The target was translation initiation factor IF-1 from Helicobacter acinonychis.

Target sequence: MARDDVIEVDGKVIEALPNATFKVELDNKHVVLCRISGKMRMHYIRIALGDRVKLELTPYSLDRGRITFRYK

Starting minibinder sequence: SYISPRRLARIVKVLVGKVPQYGASAFGILREALLKRVRDRKLVREVKRLLKEAKKAMKKSPKAARKVLKKILKAVKKAAKNE

In silico complex, binder last:
Amino acid sequence: MARDDVIEVDGKVIEALPNATFKVELDNKHVVLCRISGKMRMHYIRIALGDRVKLELTPYSLDRGRITFRYK
Amino acid sequence: SYISPRRLARIVKVLVGKVPQYGASAFGILREALLKRVRDRKLVREVKRLLKEAKKAMKKSPKAARKVLKKILKAVKKAAKNE
């Protein structure tokens, strides 16, 4: 659980799920199950289908991530 | 911001281990996300070349691909020691 192993990647939201959860397709077509960051939640940032986002992964689990920024 | 060679080596070691489970996705993450954050452009060129070799080797067998992936890890570890 080392924060210094965080990988920042870009992707596109392809599915919105309950509990502020989203499927994000990376540019390499890998799909990641993500939640929005607490900071984004606190600032009421809405994520919609098709949005481009930045997310954080760890190398220990490539299936789950955290959305940290919405591009536009 | 840039990623240090030591941090890159740790991440690459884990990602190489994920190749059996994730296949091309692990290659893509290394190529498309991590190498953009590497200051040493000579290392970037070498790893990109080895990734192309690894993709070709994967078509032949997982064992052939693992040999090339070990070369990637070795190159990154060497860069980490030289820093």

All structures and binding outcomes here were predicted by computation, and none was measured.

## Step 1: positions 7, 29 and 34

Applied to the starting binder, R to I at position 7, I to F at position 29 and L to F at position 34 were predicted to be detrimental to binding. Binder R7 had hydrogen-bonded to the backbone of target R3, D4 and V6, while I29 and L34 had rested against target I7. The larger rings may have crowded that patch, but the variant could not be placed reliably. The starting design remained the parent sequence.

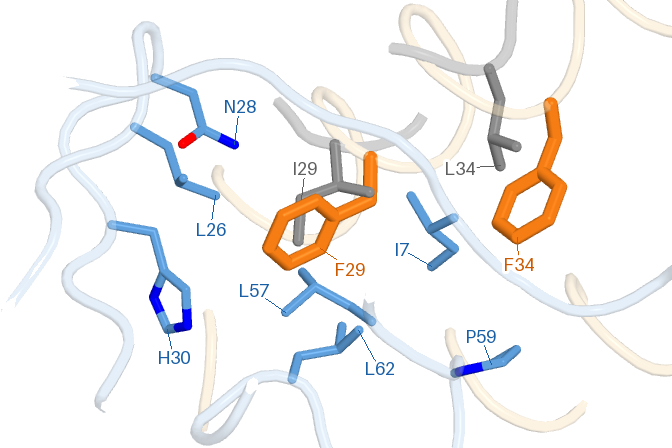
I to F at position 29 and L to F at position 34 near target I7 and L62, with old side chains gray, new ones orange and target residues blue. Only one of the repeated predictions is pictured each time, with dashes for its possible hydrogen bonds; the text goes by what most predictions agree on, which may be fewer bonds.

## Step 2: positions 11, 14 and 28

The model indicated that I to H at position 11, V to I at position 14 and G to Q at position 28 weakened the interface, and they were dropped. Binder I11 had lain against target D5, I7 and P59, a partly nonpolar surface that histidine might suit poorly. No dependable arrangement emerged to test that inference.

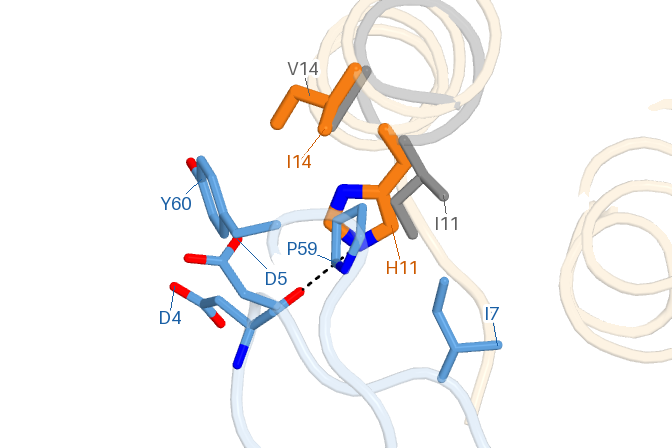
I to H at position 11 and V to I at position 14 near target D5, I7, P59 and Y60.

## Step 3: position 22

Built from the parent sequence, the variant with Y to I at position 22 was predicted to be the weaker binder and was set aside. The tyrosine had touched target H30, L62 and D63 and hydrogen-bonded to D63. Isoleucine lacks both its reach and its hydroxyl, a plausible explanation, although the new geometry was uncertain.

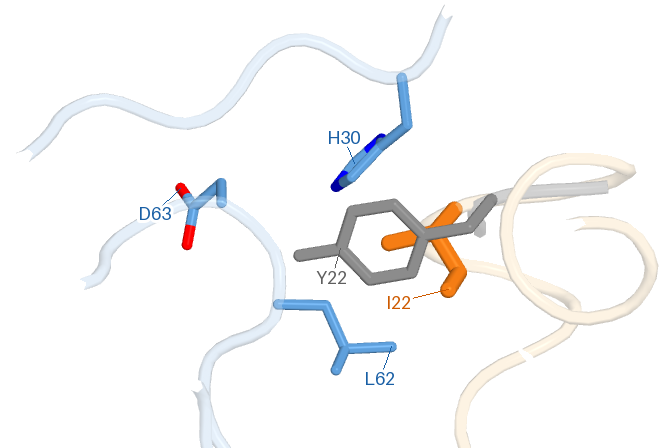
Y to I at position 22 near target H30, L62 and D63.

## Step 4: positions 7, 22 and 25

For R to V at position 7, Y to E at position 22 and S to Q at position 25, the predicted verdict was an equivalent binder. Binder V7 lost the arginine's backbone hydrogen bonds, and E22 brought a like charge near target D63. However, binder Q25 reached the backbone of target L62, and binder K36 gained a salt bridge with target D10. Such gains may have offset the losses. The parent sequence was retained.

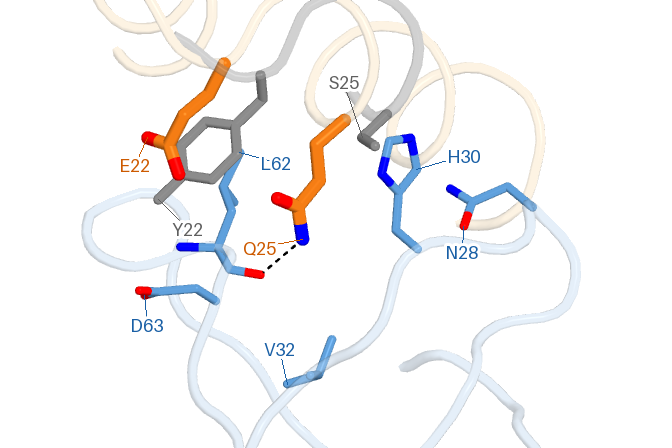
S to Q at position 25 and Y to E at position 22 near target H30, L62 and D63.

## Step 5: positions 10, 18 and 29

R to H at position 10, K to E at position 18 and I to H at position 29 were assessed together as a large predicted loss, and discarded. Binder R10 had paired with target D5, K18 had engaged target Y60, and I29 had covered target I7 and L62. Removing positive charge near an acidic surface and making a hydrophobic contact polar could both have hurt, but the model settled on no trustworthy complex.

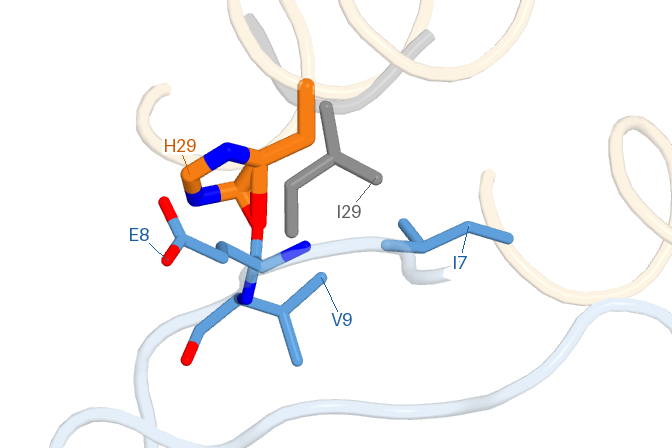
I to H at position 29 near target I7, E8 and V9, with the old binder overlaid on the new pose.

## Step 6: position 31

R to I at position 31 was predicted to benefit binding and entered the parent sequence. Neither side chain made lasting contact with the target, yet the binder shifted. Its R7 gained a salt bridge with target D4, K18 reached target L62 and I29 met target N28, while some contacts lapsed, including that of I11 with target I7. The effect was presumably indirect, and the contacts did not reveal its cause.

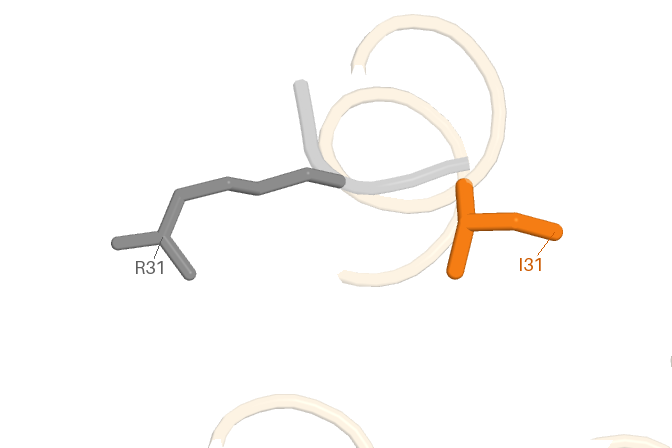
R to I at position 31, with the old binder overlaid on the new pose and no target residue close enough to draw.

## Step 7: position 7

According to the model, R to Q at position 7 left the interface about as strong as before. Glutamine stayed against target D4 but gave up the salt bridges to D4 and D5. Binder R10 gained a bridge to D4, possibly compensating. The substitution was not adopted at this step.

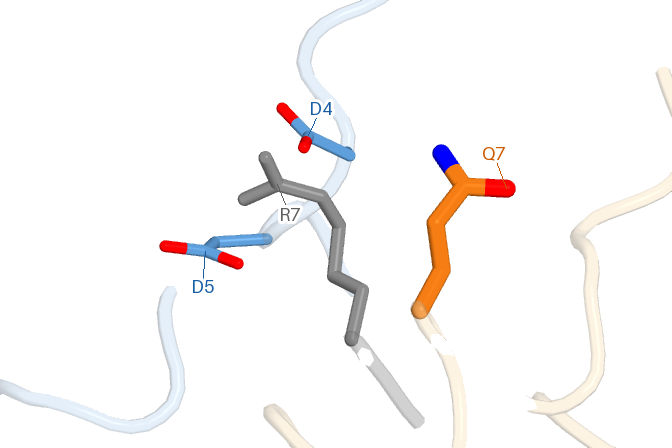
R to Q at position 7 near target D4 and D5.

## Step 8: positions 7, 14 and 26

The variant with R to Q at position 7, V to I at position 14 and A to L at position 26 was predicted to be a far stronger binder, and became the parent sequence. Binder A26 had only grazed target N28, whereas L26 fitted against target H30 and L62. Binder Q7 hydrogen-bonded to target D4, and I14 kept the valine's contacts with target P59 and Y60. Added hydrophobic burial at position 26 was a plausible contributor, but that substitution was not tested alone.

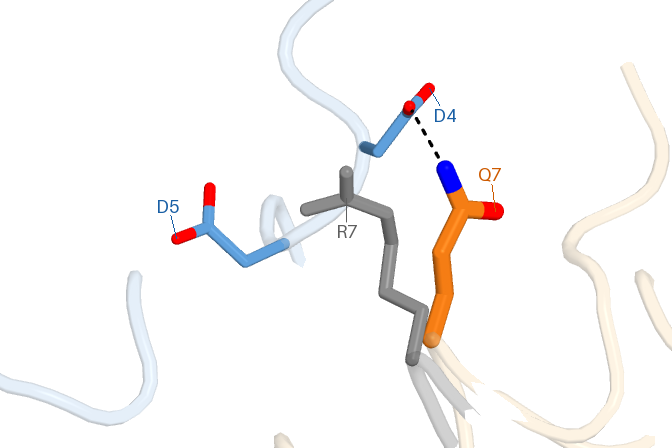
R to Q at position 7 beside target D4 and D5.

## Step 9: positions 28, 32 and 41

The computed verdict on G to V at position 28, E to K at position 32 and R to Q at position 41 was an equivalent binder. None of these positions engaged the target consistently, before or after. Binder F27 gained contact with target L62 without evident benefit, and the parent sequence stood.

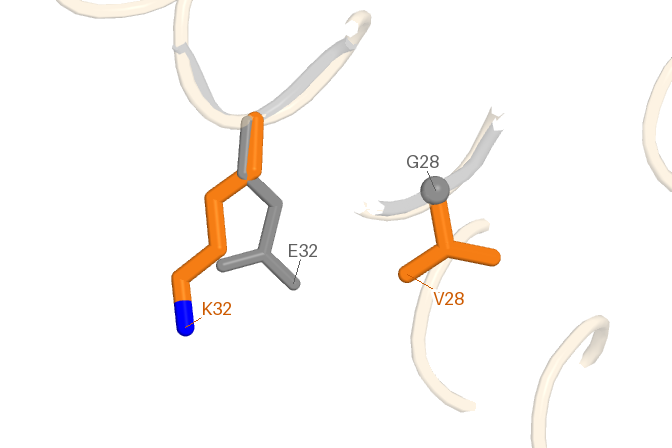
G to V at position 28 and E to K at position 32, with no target residue close enough to draw.

## Step 10: positions 7, 11 and 29

Q to N at position 7, I to H at position 11 and I to R at position 29 registered a large predicted loss and were rejected. The shorter binder N7 let go of target D4, H11 moved from target D5 and P59 to Y60, and R29 left target D27 and N28 for I7 and E8. In the shifted complex, binder I14 lost target P59 and Y60, suggesting a poorer fit along that loop.

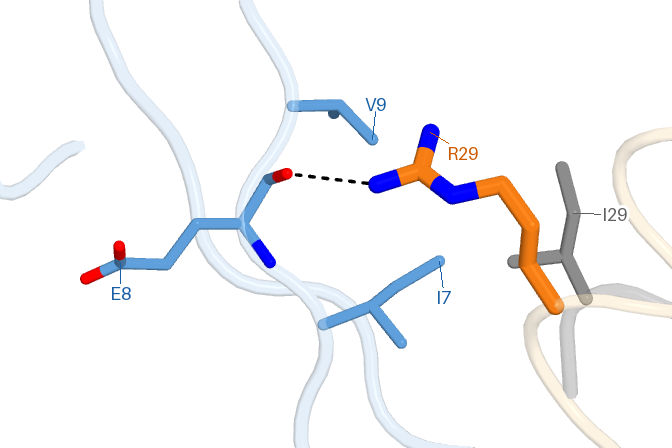
I to R at position 29 near target I7, E8 and V9, with the old binder overlaid on the new pose.

## Step 11: positions 14, 18 and 30

Applied together, I to K at position 14, K to Y at position 18 and L to I at position 30 were predicted to be highly detrimental, and were not kept. Binder K14 still met target P59 and Y60, perhaps at the cost of partly burying a charge. Binder Y18 exchanged target Y60 for P59, while I30 preserved contact with target I7 and L62. Binder Q7 also lost its hydrogen bond to target D4, so the damage may have had several sources.

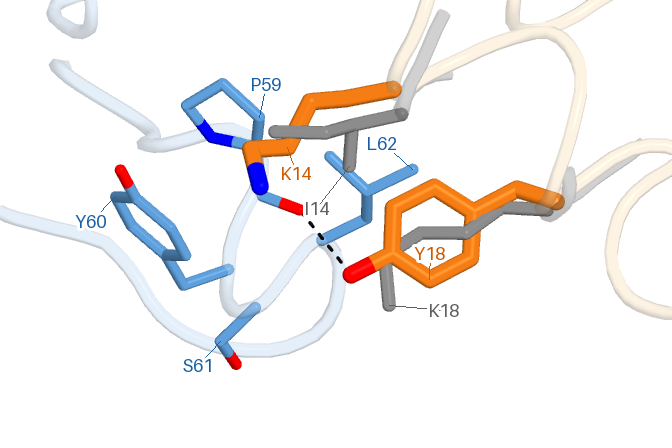
K to Y at position 18 and I to K at position 14 near target P59, Y60 and L62.

## Step 12: positions 14, 33 and 77

The model found that I to V at position 14, A to Q at position 33 and K to E at position 77 left binding essentially intact, and the parent sequence stayed. Valine covered target P59 and Y60 as isoleucine had, suggesting that either sufficed. Binder Q33 lay against target E8 and V9, which alanine had only brushed, and position 77 remained outside the interface.

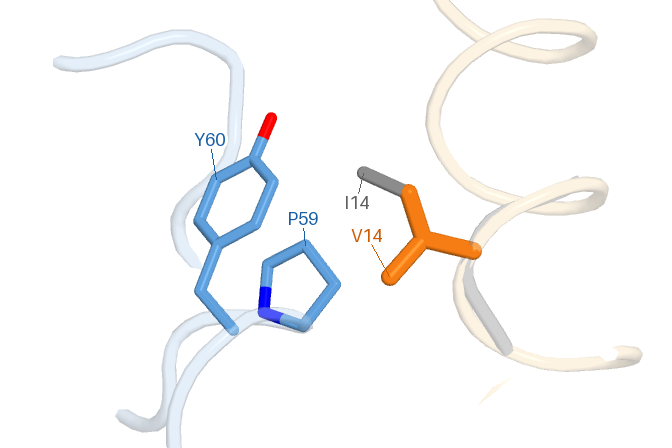
I to V at position 14 near target P59 and Y60.

## Step 13: position 70

The variant with K to Q at position 70 was predicted to bind neither more nor less strongly than the parent sequence, and was not carried forward. This fourth-helix position had no stable target partner in either form. Binder Q7 lost its hydrogen bond to target D4, apparently at little cost.

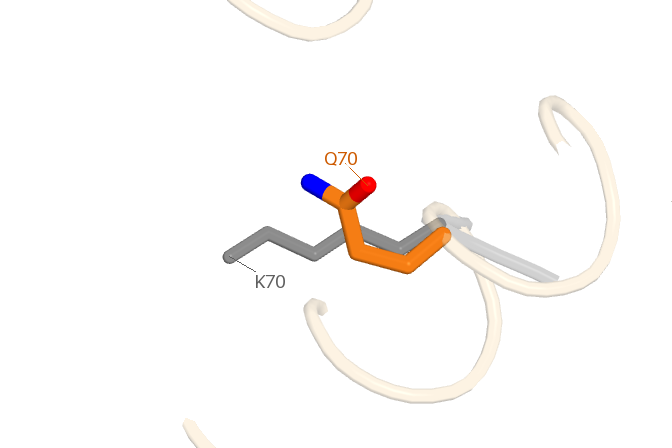
K to Q at position 70, with no target residue close enough to draw.

## Step 14: positions 28, 66 and 71

For G to V at position 28, R to M at position 66 and K to R at position 71, the predicted verdict was a slightly improved binder, and all were kept. None held a persistent target contact before or after. Binder S25 settled against target N28 and binder I11 lost target D5, changes that did not clearly explain the small gain.

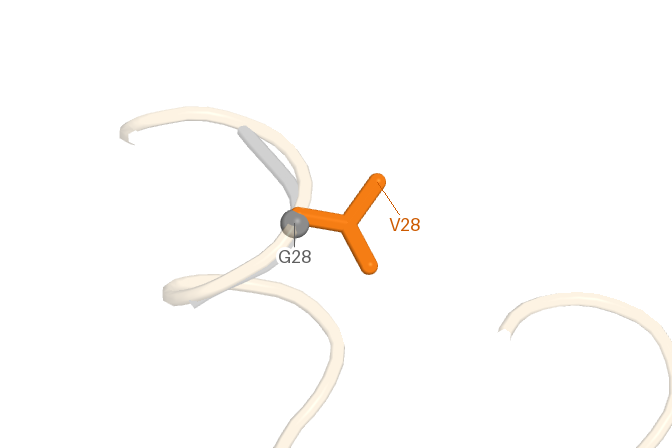
G to V at position 28, with no target residue close enough to draw.

## The design and its target

The best design combined the substitutions of steps 6, 8 and 14 and was predicted to bind far better than the starting sequence, with a confidently modelled interface.

Final sequence: SYISPRQLARIVKILVGKVPQYGASLFVILIEALLKRVRDRKLVREVKRLLKEAKKAMKKSPKAAMKVLKRILKAVKKAAKNE

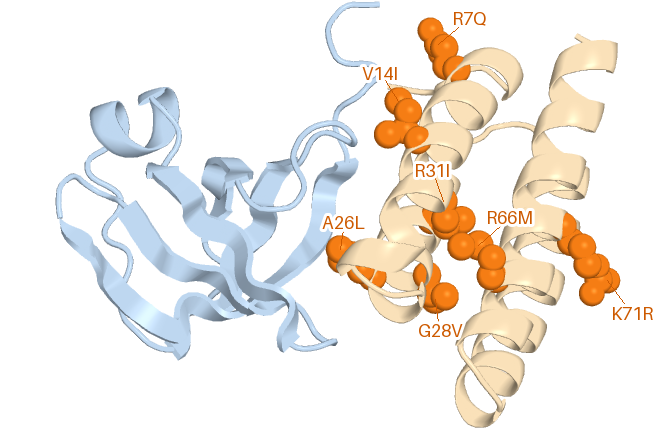
The whole final complex, with the target pale blue, the binder pale orange and side chains that differ from the start as orange spheres.

The predictions favored a hydrophobic face spanning the binder's first two helices. On the first, I11, I14 and L15 gathered around target P59, with valine also tolerated at position 14. On the second, L26 covered target H30 and L62, L30 and L34 met target I7, and I29 lay against target D27 and N28.

Around this face, the favored design carried side chains with polar ends: K18 along target Y60 and L62, Y22 bonded to target D63, S25 to target N28, and Q7 and R37 to target D4. Position 7 did not need a positive charge.

The predictions argued against isoleucine at position 22, although glutamate was tolerated there alongside other substitutions. They also disfavored combinations that put histidine at position 11, an aromatic or charged residue at position 29, or lysine at position 14, or that replaced binder K18. Because those substitutions came in groups, their individual costs remained unresolved.